# Substitutions in a nanobody against a Moraxella VapC family toxin

The target is a VapC family toxin from a type II toxin-antitoxin system of Moraxella.

Target sequence: MYLIDTNIISEMRKIRHRKADPNLTAWVNSINPSLFYTSIVVMMELQRGVIGKHRTDPEQGKRLQQWFDISVKAIFDKRVLYINDPIADVCASLHVPNPKPENDAWIAATAIAHGMTLVTRNVKDFDGINVAIINPFEFIPPTS

Starting nanobody, numbered sequentially along the chain: EVQLVESGGGLVQAGGSLRLSCVASGITLSGHILAWYRQPPGNERDWVATILRSSTLYADSVKGRFTVSRDNAKNTLYLQMNSLEPEDTATYYCWDNNNSIWGQGTLVTVSS

The predicted pose of the binder on its target:
């Protein structure tokens, strides 16, 4: 099972338009979509990005809002993981002895508590956190 | 030197119960993020449950039937499995997230 980070979901939007990274596209196509989960924190980051775009480019903001409301919510229907007591305890442990960026710690704690692999482009943002992690931009499909 | 050793697996009838143990040596489990995983025959390893101190989280497929617990004095992680079903047939592994260490596994077979 995979916990999909904000930057991966943003790139996945480009697959339908043939503009996504080819390694990420190959990885996404190799995985059963029912194994894709995300965090409520990631959903907040996506909505924040859409609201920000709407301020500077209302037409693109409207298209992105429709994508978020329809496509993202359909992909992760019933597979958006919410913060609860176990996730909060894990997240607290990740900040000691060295504090981490808040959203990254919540996302990693969600993956750890649920026994999931964190899927992100920015592996270095999770340095010092013991979480199973992959970067699908570096995926090399099996060949002979 | 450092290892996790699972025990308590075996053959059980559907509706039965088993208690798995995972004993650590060379490390102390107290305060660690610990988990149980299982690997059904011919399938990938699936997460079952996580425990940190007294906080617990369960996969939907086992919630209400399985209970994870720990005994820090015995340096042992437990999984109580009740109302077992044939779909619970798997090799069960304990995991210490703090040290990234797997146990060797214990086979559970649930017959109908």
């Amino acid at each position: 099972m995979y916990l999909i980070d904000t930057n991966i979901i943003s790139e996945m939007r480009k697959i339908r338009h043939r503009k996504a990274d080819p390694n990420l596209t190959a990885w996404v196509n190799s995985i059963n979509p029912s194994l894709f989960y995300t965090s409520i924190v990631v959903m907040m980051e996506l909505q924040r990005g859409v609201i920000g775009k709407h301020r500077t480019d209302p037409e693109q903001g409207k298209r992105l809002q429709q994508w978020f409301d329809i496509s993202v919510k359909a992909i992760f229907d019933k597979r958006v993981l919410y913060i609860n007591d176990p996730i909060a305890d894990v997240c607290a442990s990740l900040h000691v002895p060295n504090p981490k960026p808040e959203n990254d710690a919540w996302i990693a704690a969600t993956a750890i508590a649920h026994g999931m692999t964190l899927v992100t482009r920015n592996v270095k943002d999770f340095d010092g956190i013991n979480v199973a992690i992959i970067n699908p931009f570096e995926f090399i499909p099996p060949t002979s | 030197e450092v290892q996790l050793v699972e025990s308590g697996g075996g053959l059980v009838q559907a509706g039965g119960s088993l208690r798995l143990s995972c004993v650590a040596s060379g490390i102390t489990l107290s305060g660690h993020i610990l988990a149980w995983y299982r690997q059904p025959p011919g399938n990938e390893r699936d997460w079952v449950a996580t425990i940190l101190r007294s906080s617990t989280l369960y996969a939907d497929s086992v919630k209400g039937r399985f209970t994870v617990s720990r005994d820090n004095a015995k340096n042992t992680l437990y999984l109580q499995m009740n109302s077992l079903e044939p779909e619970d047939t798997a090799t069960y592994y304990c995991w210490d997230n703090n040290n990234s260490i797997w146990g060797q596994g214990t086979l559970v077979t649930v017959s109908s």

All structures and binding effects here are computed, not measured.

## CDR3 and target N130

The first mutant combines N97Y and S100L. Binder residues N97 and S100 both hydrogen-bond to target N130, with N97 reaching its backbone. Predicted binding goes down sharply. The mutant cannot be placed reliably on the target. Losing polar side chains may be responsible, but neither substitution can be singled out.

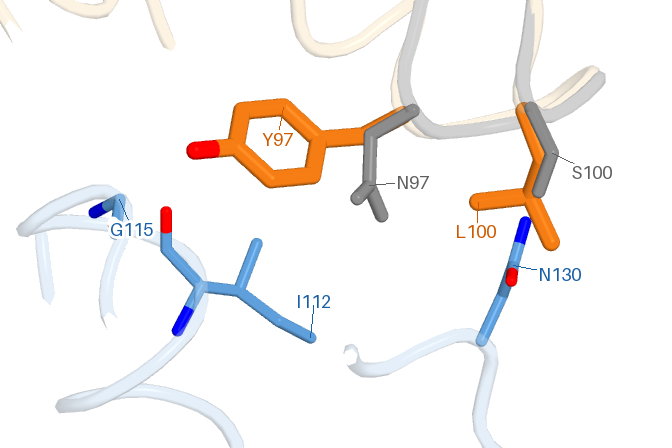
N97Y and S100L overlaid on the earlier pose near target I112, G115 and N130, with old side chains gray, new ones orange and target residues blue. Here and below, any dashes link polar atoms that lie close in one sampled model; the description keeps to bonds found in a majority of the models.

## CDR1, CDR2 and the helical patch

S55H replaces a CDR2 serine that rests against target P86 and D89 and hydrogen-bonds to D89. The predicted effect on binding, judged against the running best, is a large reduction. No dependable binding mode emerges, perhaps because a ring cannot reproduce the short hydroxyl's geometry.

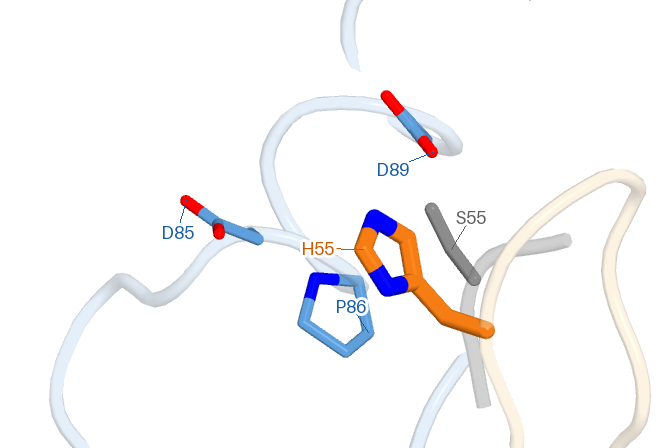
S55H beside target D85, P86 and D89.

S55D exchanges the same hydrogen-bonding serine for aspartate. If it goes ahead, the running best is expected to remain the better binder by far. The complex becomes uncertain. Aspartate normally cannot donate a hydrogen bond, and target D85 and D89 probably repel its charge.

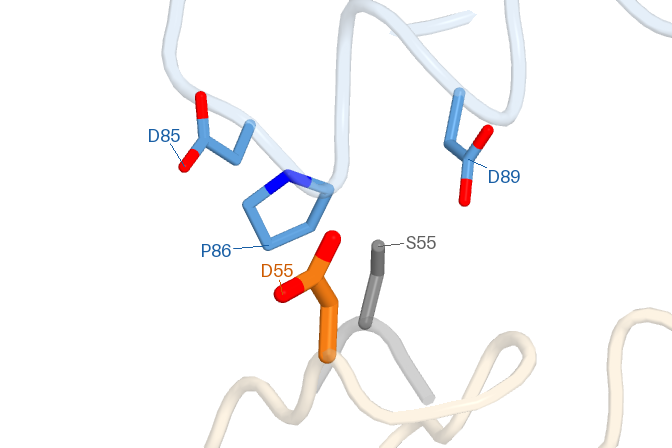
S55D beside target D85, P86 and D89.

I33F alters a CDR1 isoleucine lying against target V90 and I112. This mutant is predicted to bind much less tightly than the running best. It finds no convincing fit: phenylalanine is still hydrophobic, but may be too bulky here.

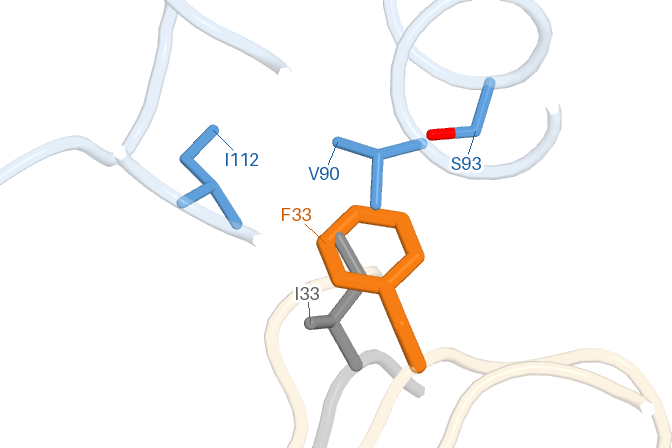
I33F near target V90, S93 and I112.

L52D comes paired with S55H. In CDR2, L52 contacts target D89 and V90, while S55 hydrogen-bonds to D89. The pair greatly lowers predicted affinity and leaves the placement unresolved. An acid beside target D89 seems unfavorable, but S55H alone already causes a large loss.

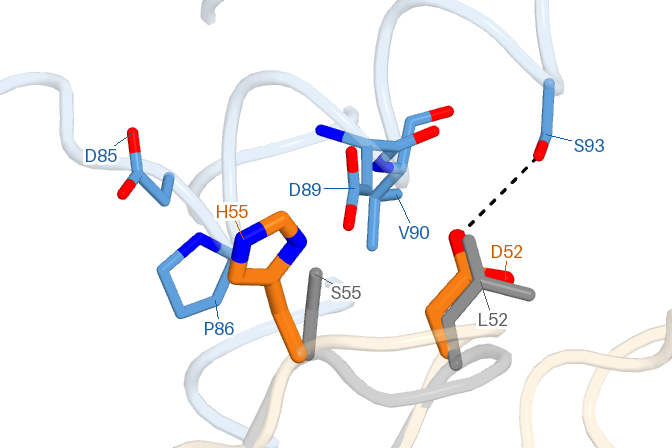
L52D and S55H near target D85, P86, D89, V90 and S93.

## The CDR2 and CDR3 sides of the interface

L57S and S100Q arrive together. L57, in CDR2, covers target P86, A113 and H114, and S100 hydrogen-bonds to target N130. Predicted binding goes up, making this mutant the running best. S57 only grazes target P86 and A113, while Q100 leans on N130 without the hydrogen bond. These contacts do not explain the gain.

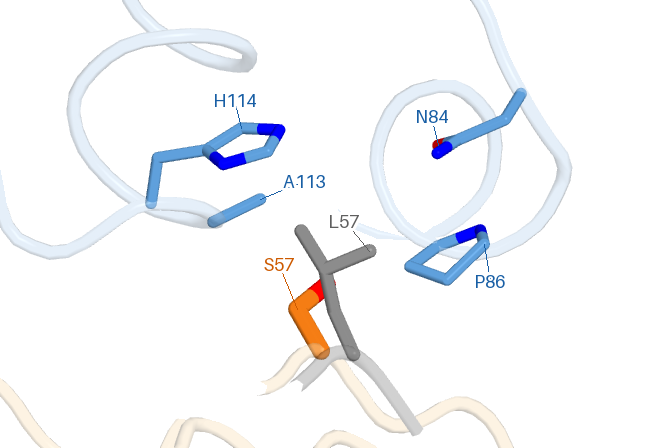
L57S near target N84, P86, A113 and H114.

S57L puts leucine back where serine skims target P86 and A113, keeping Q100. Its computed effect is a large reduction in binding, with no trustworthy arrangement of the complex. This mutant is simply the starting design plus S100Q, so glutamine alone does not account for the preceding gain. The starting design accommodates L57, which suggests that the positions depend on each other.

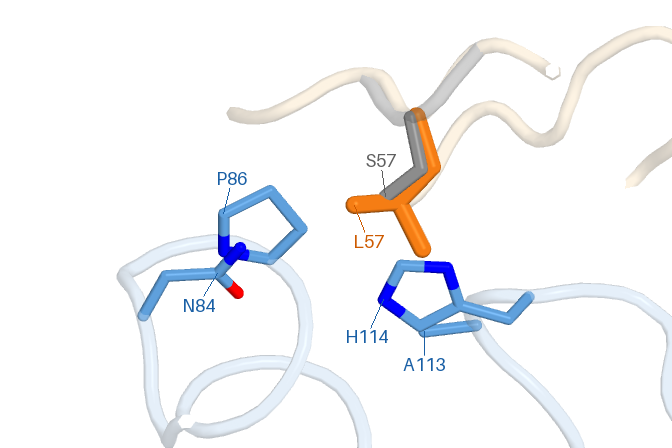
S57L overlaid on the earlier pose near target N84, P86, A113 and H114.

## Around target D89, V90 and I112

I33S is combined with R53K. I33 meets target V90 and I112; R53, in CDR2, forms a salt bridge with target D89 and a hydrogen bond to S93. With these substitutions, the running best is predicted to stay far ahead. The mutant's position is unclear. Serine gives up hydrophobic surface, and lysine keeps the charge but not arginine's hydrogen-bonding geometry; either could matter.

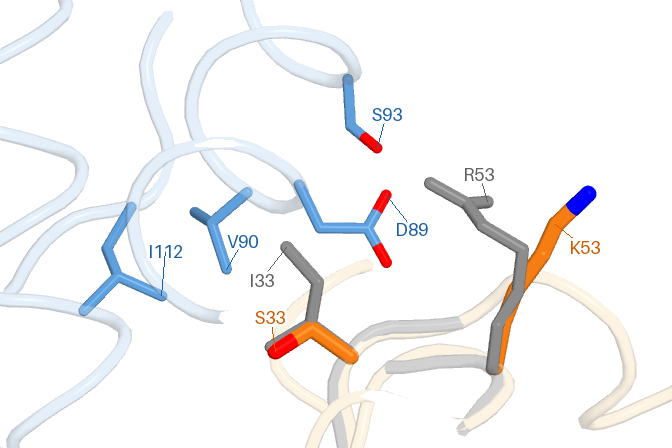
I33S and R53K overlaid on the earlier pose near target D89, V90, S93 and I112.

I33T and R53Y change the same hydrophobic contact and salt bridge. The mutant is expected to bind far less tightly than the running best. Again no reliable complex forms in the prediction. Added polarity at 33, lost charge at 53, or both may be the cause.

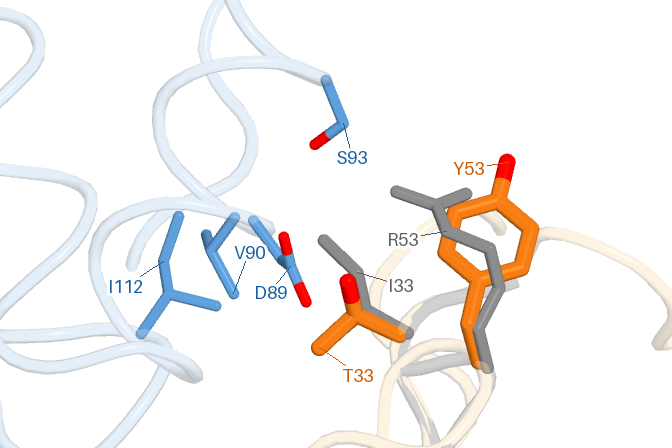
I33T and R53Y near target D89, V90, S93 and I112.

## Target N130 and the CDR2 contacts

N97Q lengthens the asparagine that hydrogen-bonds to the backbone of target N130. It lowers predicted affinity steeply, and the binding mode is uncertain. Since the amide is retained, its exact reach probably matters.

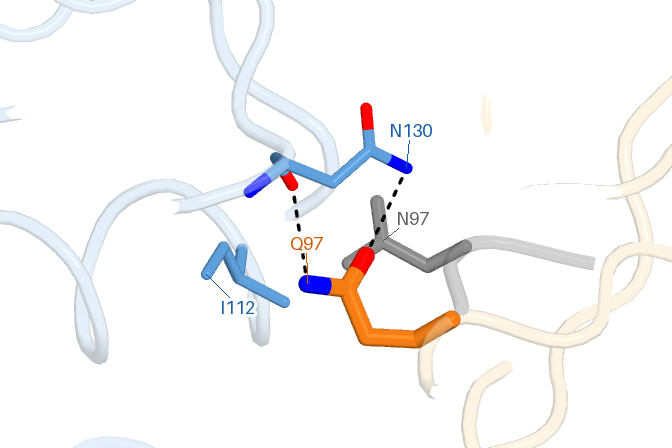
N97Q near target I112 and N130.

L52K and N97F replace the leucine against target D89 and V90 and the asparagine bonded to target N130. Predicted binding falls a long way, without a credible fit. Lysine might pair with D89 but suits V90 poorly, and phenylalanine has no hydrogen-bonding side chain. Their effects cannot be separated.

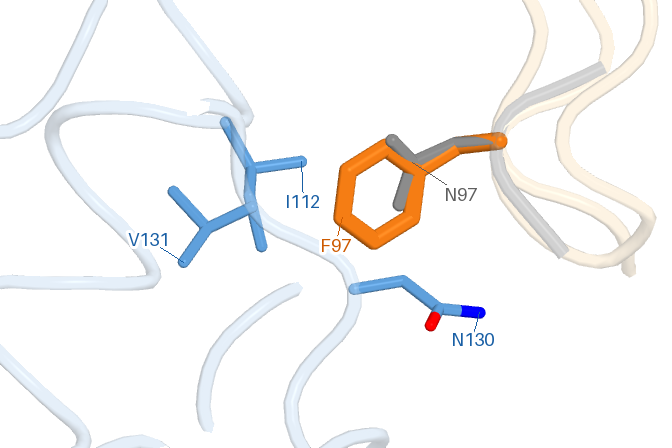
N97F overlaid on the earlier pose near target I112, N130 and V131.

L52H is paired with T56E, both in CDR2. L52 sits against target D89 and V90, whereas T56 just brushes target P86. The modelled effect is a large reduction in binding. Placement is doubtful; either a polar ring beside target V90 or another acid near this acidic patch could be responsible.

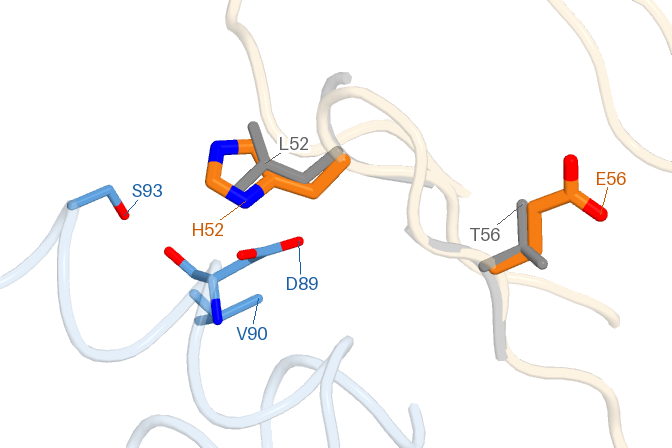
L52H and T56E with target D89, V90 and S93.

## Packing between target P86 and H114

I33V trims a methyl group from the side chain touching target V90 and I112. If it is made, the running best is predicted to remain the better binder, though the loss is less severe than with the other mutants at 33. V33 keeps target I112 but loses V90, and binder N97 loses a backbone hydrogen bond to target N130. Isoleucine seems to have the length needed to span both hydrophobic residues.

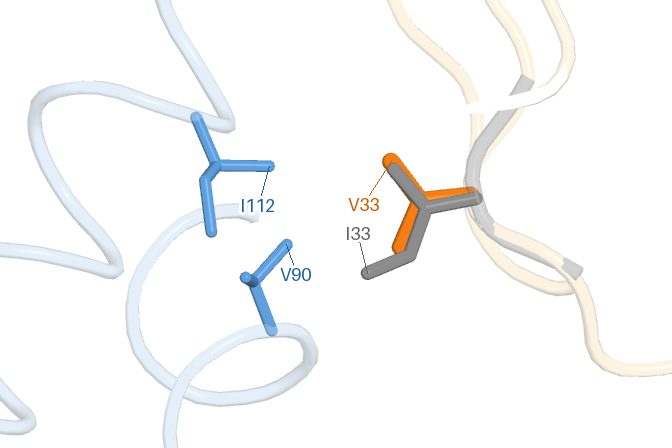
I33V beside target V90 and I112.

T50Y replaces a CDR2 threonine that nestles against target A113 and hydrogen-bonds to its backbone. The mutant is predicted to bind much more weakly than the running best. It has no well-defined position on the target. Tyrosine probably crowds the site and carries its hydroxyl too far out.

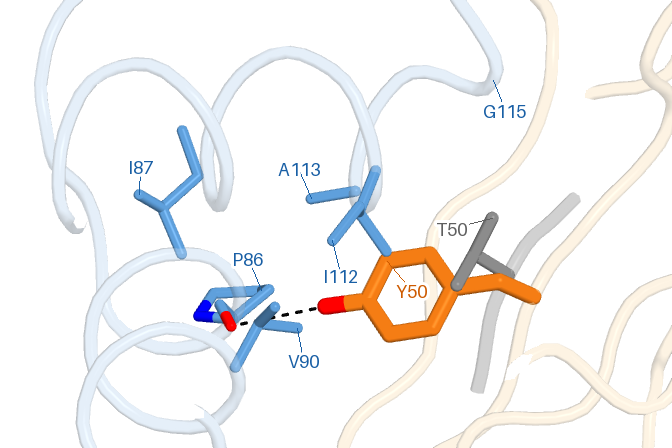
T50Y among target P86, I87, V90, I112, A113 and G115.

L52V shortens the leucine contacting target D89 and V90. It raises predicted affinity, and the mutant becomes the running best. V52 keeps both neighbors and adds target P86. Binder S55 now touches target D85, while S57 settles against target P86 and hydrogen-bonds to the backbone of A113. The smaller hydrophobic side chain may let CDR2 sit closer.

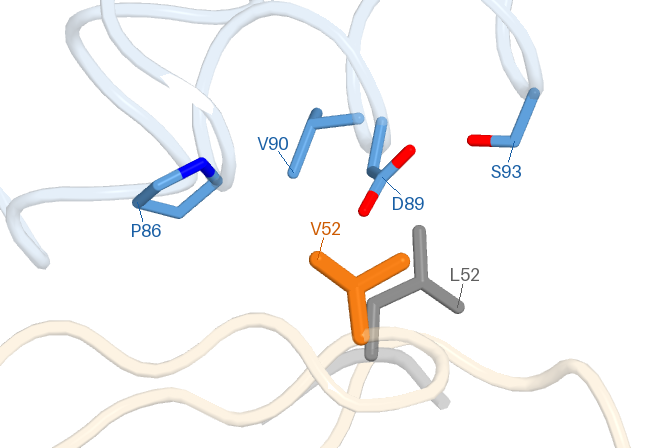
L52V near target P86, D89, V90 and S93.

S57L is now made alongside V52, replacing the serine that contacts target P86 and bonds to the A113 backbone. Predicted binding goes up, and this mutant takes over as the running best. L57 gives up the hydrogen bond but covers target P86, A113 and H114, probably burying more surface. The earlier S57L mutant differs only in having L52, so valine may make room for leucine, although both leucines coexist in the starting design.

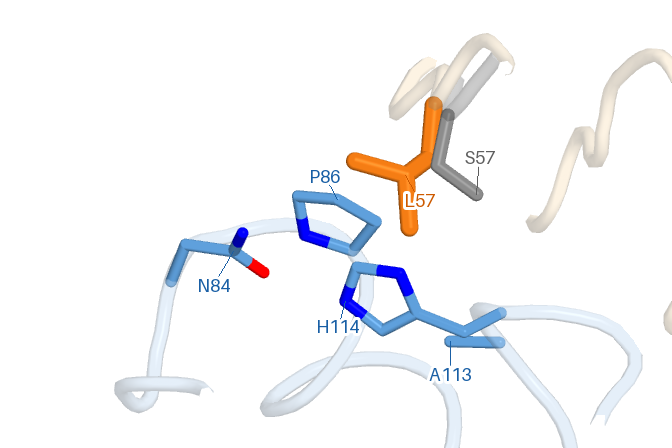
S57L near target N84, P86, A113 and H114.

## The interface as a whole

This last mutant is the best overall. It differs from the start by L52V and S100Q, has a confidently modelled interface and is predicted to bind far better.

Final sequence: EVQLVESGGGLVQAGGSLRLSCVASGITLSGHILAWYRQPPGNERDWVATIVRSSTLYADSVKGRFTVSRDNAKNTLYLQMNSLEPEDTATYYCWDNNNQIWGQGTLVTVSS

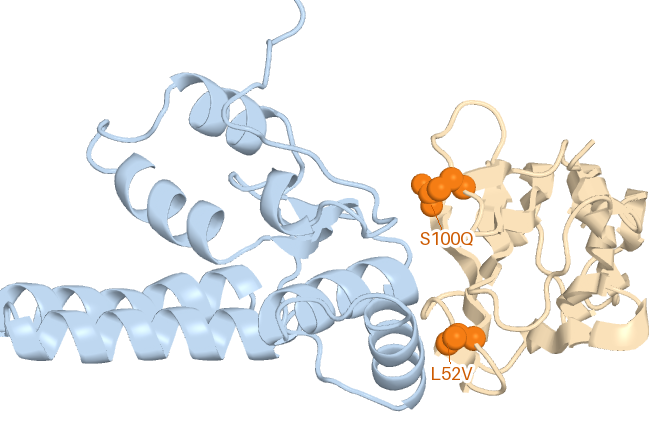
The final complex, with the target pale blue, the binder pale orange and side chains that differ from the start as orange spheres.

The predictions favor closely fitted aliphatic side chains on the target's helical patch: binder I33 across target V90 and I112, V52 against P86, D89 and V90, and L57 over P86, A113 and H114. With Q100 present, L57 is favored alongside V52 but not L52. Framework W47 also covers target H114 and G115, though it is never varied.

Short polar side chains are favored for the hydrogen bonds: binder T50 to the target A113 backbone, S55 to target D89 and N97 to target N130. Binder N98 adds a backbone bond to N130, and Q100 lies against it. R53 is not among the final contacts and is never changed alone, so its importance remains open.

The predictions disfavor aromatic rings at binder positions 33, 50 and 55, a shorter side chain at 33, a longer one at 97 and an acid at 55. Polar or charged residues at 52 also fare poorly, but appear only in paired substitutions.